Engineer: A phenylalanine on a loop marks this site, with hydrophobic and acidic side chains nearby. The target is an aminopeptidase from Deinococcus, possibly a single domain: MSKVLASTQLPDGTTLSFDAGFDPPLNIHFLDVYREGQEDPVFESLFHHPGGRFAYSIADLTADVTRLAGRPLPELTAAIIALGPVPNEVRDLGRL

The starting design is a 90-residue minibinder: MNDEVLERVARRLRELKDNYDYSPEEARLIQLIAEEALYDEETREAILNGDNEGIRKIAKRIADNRDMYIFASLLLMRAMEIAKEARAAQ

This is the structural model for those sequences.
Amino acid sequence: MSKVLASTQLPDGTTLSFDAGFDPPLNIHFLDVYREGQEDPVFESLFHHPGGRFAYSIADLTADVTRLAGRPLPELTAAIIALGPVPNEVRDLGRL
Amino acid sequence: MNDEVLERVARRLRELKDNYDYSPEEARLIQLIAEEALYDEETREAILNGDNEGIRKIAKRIADNRDMYIFASLLLMRAMEIAKEARAAQ
């Protein structure tokens, strides 16, 4: 699978970490989101997405990022869209 | 429980490993899940029953890190879909 890493600081001072990406052979996008200091994710698209039996789209991922971050993160979604058919790419955008 | 369904699941997972250029860690995880689909009672039941909590538990058990947990979850979710398709085709 290929993925893009990013983080952002919420208004309350905590940091969210976004572990998002795409697996070309399975043709599926995914999003896991972690809050700083917590081991378990606060969001997992595979288990939390309401249409769990359907593929998780870029539009779905973009909406969840915006909701969780409280603002759009266009650099993150652009980097995920730019992931090609080459597997095992990892791109760290750092703090956004 | 349908052994032929789970044999198809394992075959489809091994084909995925063989036809695509996954990392060594990812390839090992695909092979492990294919074997568990054939032989591990907990994994067999979770795949056949569409048990999301069972899938999460299995992914946590077999993954050594966050990345492998995510990938295991993807694979196990796909295995449930393959099982559902295989049953519908019978």

Analyst: Every structure and binding outcome here is computed rather than measured. Each mutant is made from, and compared with, the best design so far, which is the baseline.

Engineer: Arg56, in the binder's fourth helix, forms a salt bridge with target Glu44 and rests against that phenylalanine, Phe47. What is the expected outcome of isoleucine in its place?

Analyst: Likely comparable to the baseline. Isoleucine keeps the Phe47 contact and loses the salt bridge, which therefore seems dispensable. Ties leave the baseline unchanged.

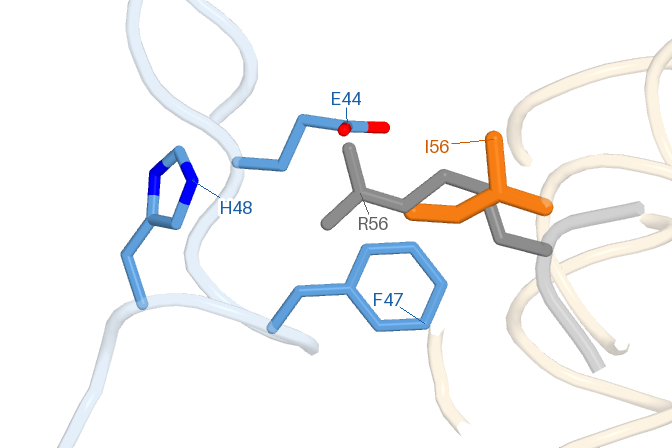
Isoleucine (orange) in place of binder Arg56 (gray), with target Glu44, Phe47 and His48 (blue). The close-ups each come from a single predicted structure, whose polar contacts are dashed; the discussion ignores those that don't recur across predictions.

Engineer: Ser73, in the binder's fifth helix, also touches target Phe47. With asparagine in its place, is binding tightened or loosened?

Analyst: Neither, by the predictions. Asparagine meets the same ring, and its amide finds no new partner.

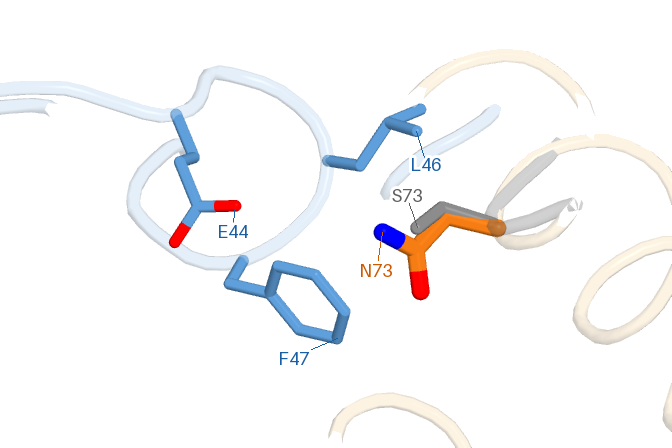
Asparagine in place of binder Ser73, with target Glu44, Leu46 and Phe47.

Engineer: Is binding impaired by alanine in place of that same Ser73?

Analyst: No, it's predicted to be preserved. Alanine still touches target Phe47, suggesting that the serine hydroxyl contributes little.

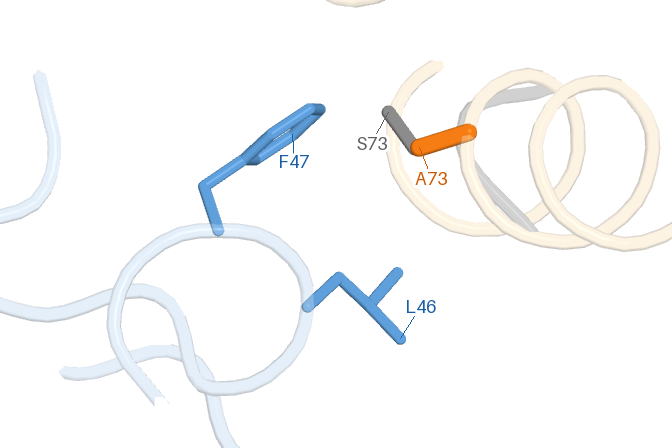
Alanine in place of binder Ser73, with target Leu46 and Phe47.

Engineer: Is lysine in place of binder Arg56, beside target Glu44 and Phe47, predicted to be an improvement?

Analyst: No, roughly equal. Lysine is also long and positive, and it retains both the salt bridge and the ring contact.

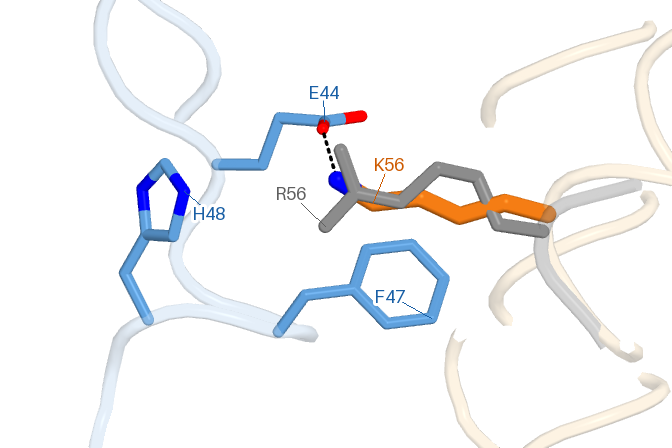
Lysine in place of binder Arg56, with target Glu44, Phe47 and His48.

Engineer: Leu74, in the binder's fifth helix, nestles against target Ile28, Phe30 and Leu46. Say what tyrosine in its place does.

Analyst: It loosens the predicted interaction. Tyrosine keeps those partners, reaches target Met1 and hydrogen-bonds to Ser45, while binder Glu81 pairs with target Arg53. However, binder Ile55, Tyr69 and Ile70 lose their packing against target Phe47, Glu44 and Met1, respectively. The larger ring probably pushes its neighbours out of position.

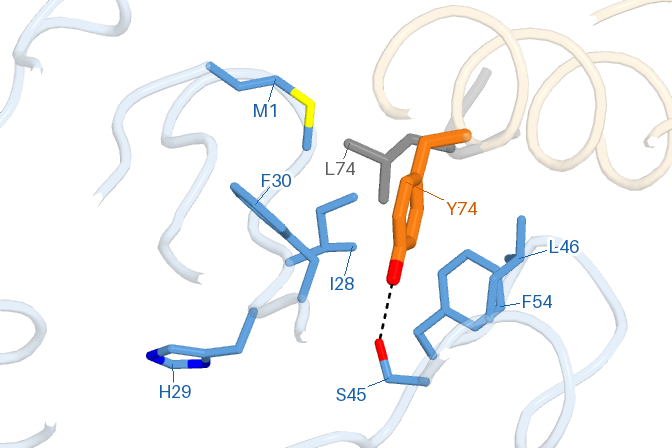
Tyrosine in place of binder Leu74, with target Met1, Ile28, Phe30, Ser45 and Leu46.

Engineer: The binder's loop residue Asp21 makes a backbone hydrogen bond to target Asn88, and its fifth-helix Met77 lies against target Leu46 and Phe47. Does glycine in place of Asp21, with valine in place of Met77, compromise recognition?

Analyst: No, predicted recognition is unaffected. Glycine keeps the bond, which needs no side chain. Valine contacts target Phe54 instead, perhaps an even trade.

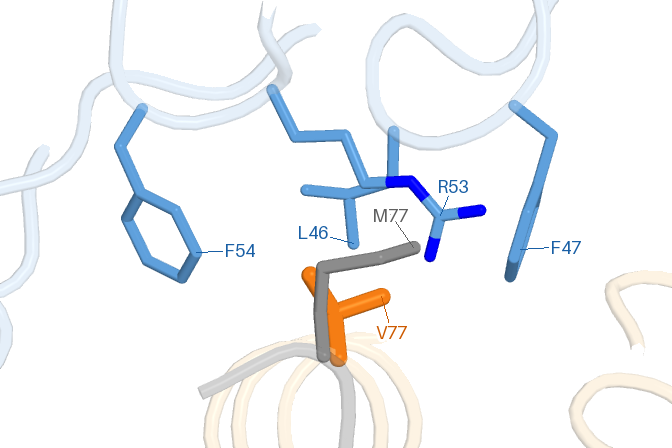
Valine in place of binder Met77, with target Leu46, Phe47, Arg53 and Phe54.

Engineer: Asp67, in the binder's fifth helix, forms a salt bridge with target Lys3 and sits near target Asp19. What is expected from glycine in its place?

Analyst: Likely improved binding. Glycine only grazes target Met1 and Lys3, so relieving the repulsion from Asp19 may be worth more than the salt bridge. Gly67 joins the baseline.

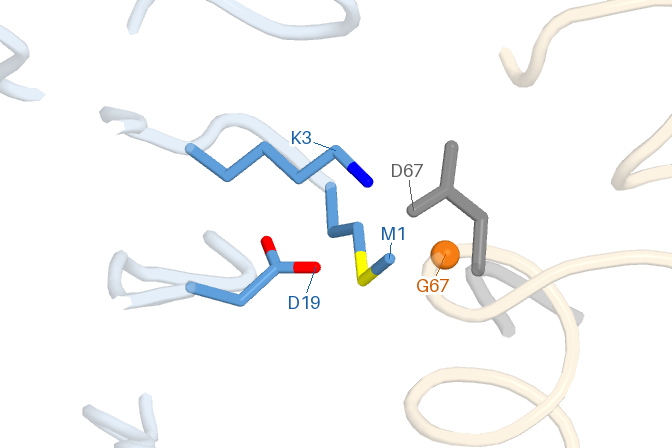
Glycine in place of binder Asp67, with target Met1, Lys3 and Asp19.

Engineer: The binder's loop residue Tyr20 leans on target Pro25, while its fifth-helix Met80 has no stable partner. With valine in place of Tyr20 and aspartate in place of Met80, is binding tightened or loosened?

Analyst: Seemingly neither, as modelled. Valine still meets Pro25, and aspartate pairs with target Arg53. Binder Gly50 and Asn52 gain hydrogen bonds to target Arg53 and the Phe47 backbone, and binder Arg78 reaches target Phe54. The contacts don't explain why these additions bring no gain.

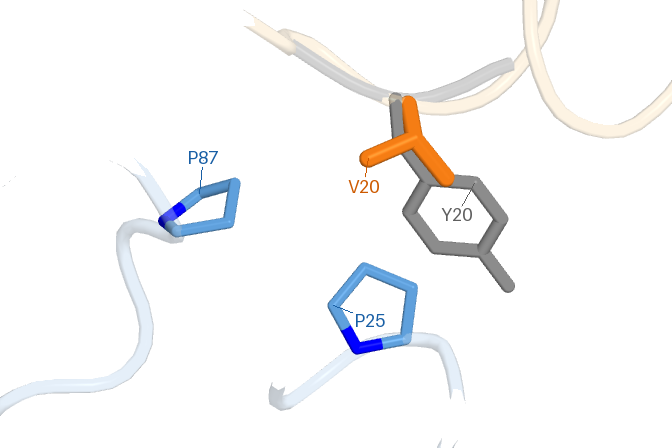
Valine in place of binder Tyr20, with target Pro25 and Pro87.

Engineer: In the same binder loop, Tyr22 touches target Asp23 and Pro25, hydrogen-bonding to the aspartate. Is binding impaired by phenylalanine in its place?

Analyst: Yes, the predicted impairment is severe. The ring stays on Pro25 but loses Asp23 entirely. Only a hydroxyl is removed, so its bond to the carboxylate appears to be an anchor.

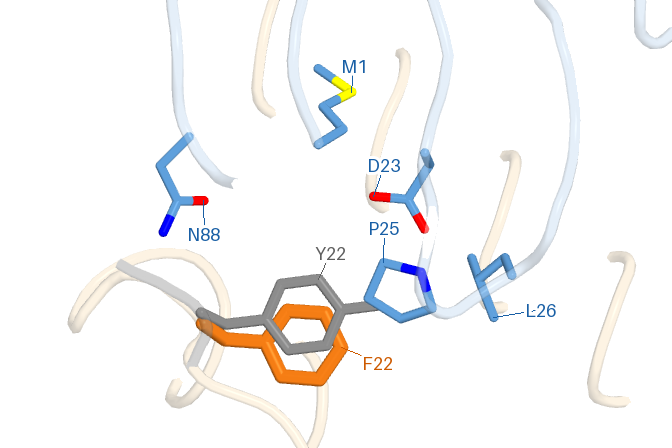
Phenylalanine in place of binder Tyr22, with target Asp23, Pro25 and Leu26.

Engineer: In the binder's fifth helix, Arg66 lies against target Tyr34, and Gly67 skims target Met1 and Lys3. Is valine in place of Arg66, with alanine in place of Gly67, a predicted improvement?

Analyst: No, a step backward. Both positions keep their partners, but binder Asn52 leaves target Phe47. Branched valine may suit the helix poorly, or alanine's methyl may nudge it; the effects can't be separated.

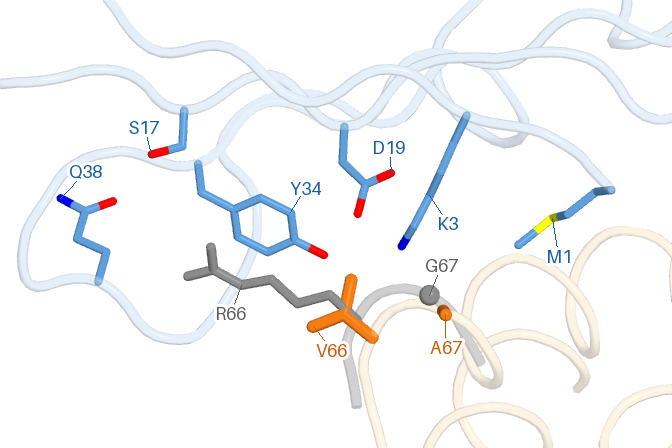
Valine and alanine in place of binder Arg66 and Gly67, with target Met1, Lys3 and Tyr34.

Engineer: Asn52, in the binder's fourth helix, touches target Phe47. Give the expected outcome of aspartate in its place.

Analyst: Likely comparable to the baseline. Aspartate keeps that contact and adds a salt bridge to target Arg53, while binder Arg78 meets target Phe54. The cost of stripping water from the charges may cancel their attraction.

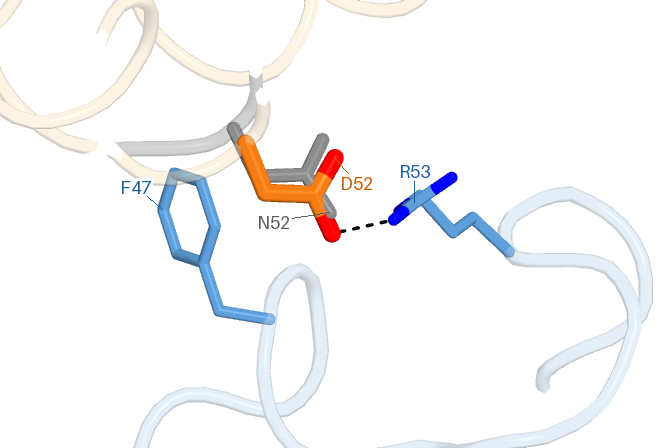
Aspartate in place of binder Asn52, with target Phe47 and Arg53.

Engineer: Glu26, in the binder's second helix, hydrogen-bonds to the backbone of target Met1. Tyr69, in the fifth, touches and hydrogen-bonds to target Glu44. With tyrosine in place of Glu26 and asparagine in place of Tyr69, is binding tightened or loosened?

Analyst: Greatly loosened, by the look of the prediction. Neither new residue holds a lasting contact, the binder shifts, and its Asn52 and Met77 come off target Phe47. Losing both polar anchors could explain this, though neither substitution can be blamed alone.

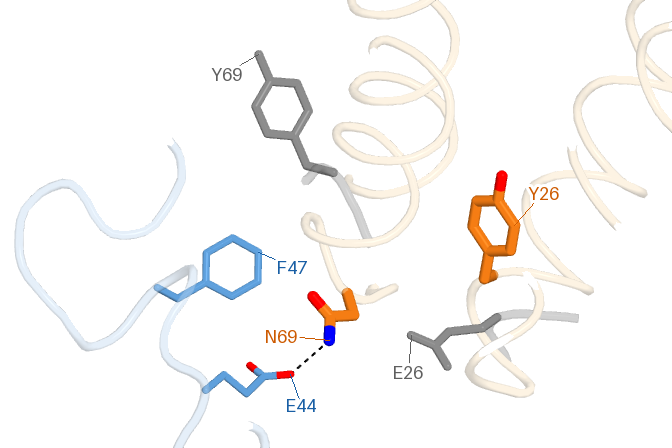
Asparagine in place of binder Tyr69 and tyrosine in place of Glu26, with target Glu44 and Phe47 and the old binder overlaid on the new pose.

Engineer: In the binder's fifth helix, Phe71 touches target Met1, and Met77 touches target Leu46 and Phe47. Is binding impaired by tryptophan in place of Phe71 plus glycine in place of Met77?

Analyst: Not at all; it's predicted to be enhanced. Tryptophan spans target Met1 and Asp23, while glycine gives up methionine's contacts and merely brushes target Arg53 and Phe54. The broader ring may fit better, or less bulk may let the helix settle. Neither substitution is tested alone, and both enter the baseline.

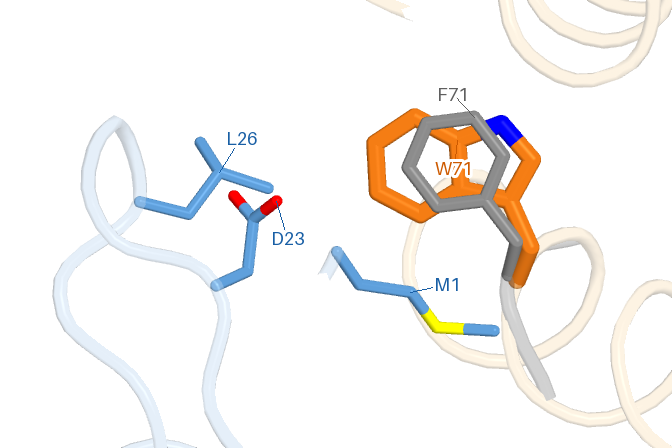
Tryptophan in place of binder Phe71, with target Met1, Asp23 and Leu26.

Engineer: Ile55, in the binder's fourth helix, presses against target Phe47. Is arginine in its place predicted to improve on the baseline?

Analyst: No, it's a setback. Arginine trades that packing for a hydrogen bond to the backbone of target Leu46. Binder Ser73 also loses Phe47, although binder Leu74 gains target Phe30. The Phe47 ring seems to need a nonpolar neighbour here.

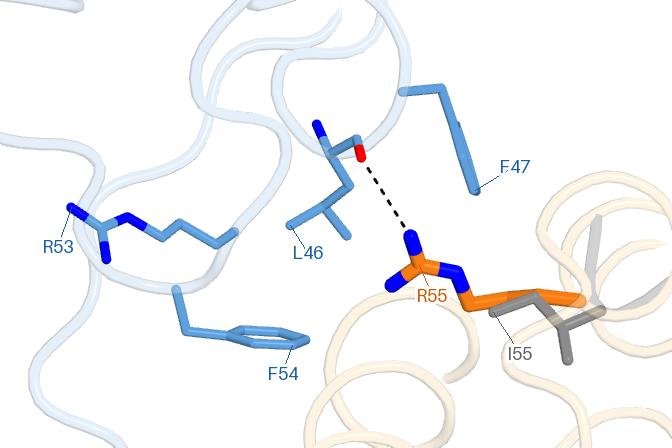
Arginine in place of binder Ile55, with target Leu46, Phe47, Arg53 and Phe54.

Engineer: Say what phenylalanine does in place of binder Tyr69, the hydrogen-bond partner of target Glu44.

Analyst: It loosens the modelled interaction. The bond disappears, the ring only skims target Asp32, Glu44 and Phe47, and binder Asn52 loses Phe47. The hydroxyl probably holds the ring in position.

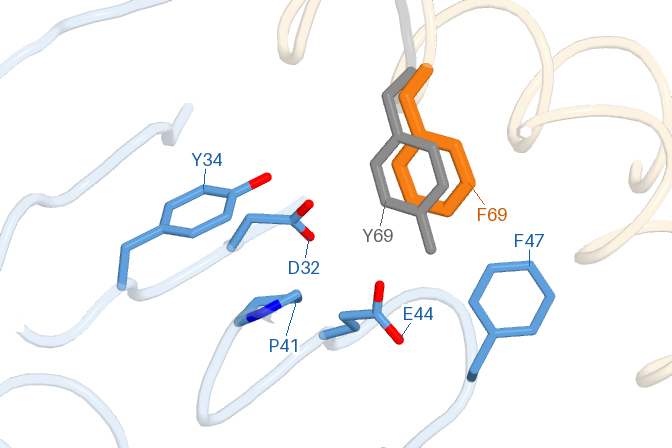
Phenylalanine in place of binder Tyr69, with target Asp32, Glu44 and Phe47.

Engineer: Binder Arg56 now engages target Glu44, Phe47 and His48, while binder Leu74 touches target Leu26 and Ile28. Does tyrosine in place of each compromise recognition?

Analyst: Yes, predicted recognition is badly compromised. Tyr56 meets target Leu46, Phe47 and Arg53, Tyr74 spreads from target Met1 across Ile28 and Phe30 to Phe54, and both make hydrogen bonds. Binder Arg66 gains polar partners too. Yet binder Asn52 and Ile55 leave Phe47, and binder Lys60 loses its salt bridge to target Asp40. Crowding is plausible, as with Tyr74 alone, though Tyr56 may contribute.

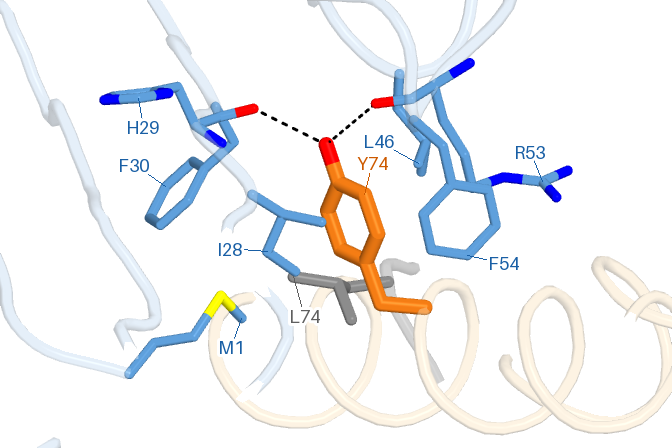
Tyrosine in place of binder Leu74, with target Ile28, Phe30, Leu46, Arg53 and Phe54.

Engineer: Binder Ser73 still touches target Phe47. What is the expected outcome of lysine in its place?

Analyst: Likely improved relative to the baseline. Lysine lays its carbon chain along target Leu46 and Phe47 and forms salt bridges with target Asp32 and Glu44. Binder Leu74 regains target Phe30, while binder Tyr69 loses its packing against Glu44 but keeps the hydrogen bond. Reach and positive charge probably supply what serine, asparagine and alanine lack. Lys73 is kept.

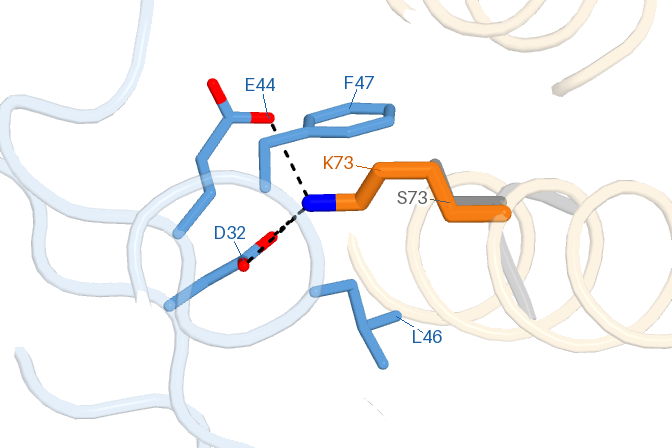
Lysine in place of binder Ser73, with target Asp32, Glu44, Leu46 and Phe47.

Engineer: Which design is best overall?

Analyst: The one carrying Gly67, Trp71, Lys73 and Gly77. It is predicted to bind far better than the start, with a confidently modelled interface: MNDEVLERVARRLRELKDNYDYSPEEARLIQLIAEEALYDEETREAILNGDNEGIRKIAKRIADNRGMYIWAKLLLGRAMEIAKEARAAQ

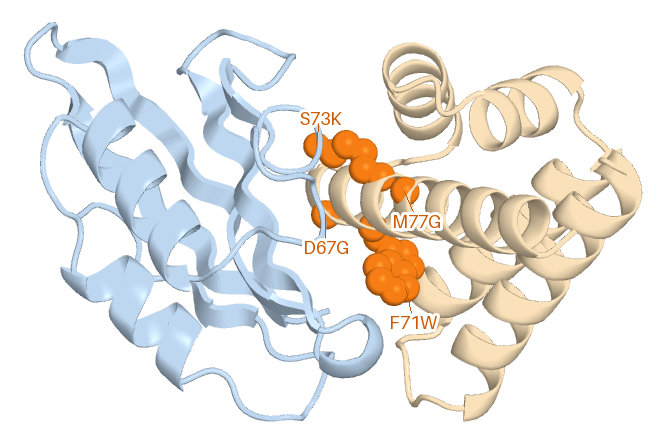
The final complex, with the target pale blue, the binder pale orange and the side chains that differ from the start as orange spheres.

Engineer: What does this target want from a binder?

Analyst: The predictions favor tyrosines at binder positions 22 and 69, donating hydrogen bonds to target Asp23 and Glu44. They favor a long, positive side chain at 73 to reach target Asp32 and Glu44, and aliphatic ones at 55 and 74, against target Phe47 and the patch formed by Ile28, Phe30 and Leu46. Glycine is preferred to aspartate at binder position 67, near target Asp19, and tryptophan at 71 with glycine at 77 is favored as a pair. Position 56 accepts isoleucine or lysine, and 52 accepts aspartate.

They argue against removing either tyrosine hydroxyl, especially at 22, and against tyrosine at 74, arginine at 55, or valine at 66 combined with alanine at 67. Extra salt bridges to target Arg53 bring no evident benefit, and new contacts appear to be a poor trade when they pull the binder's fourth helix away from target Phe47.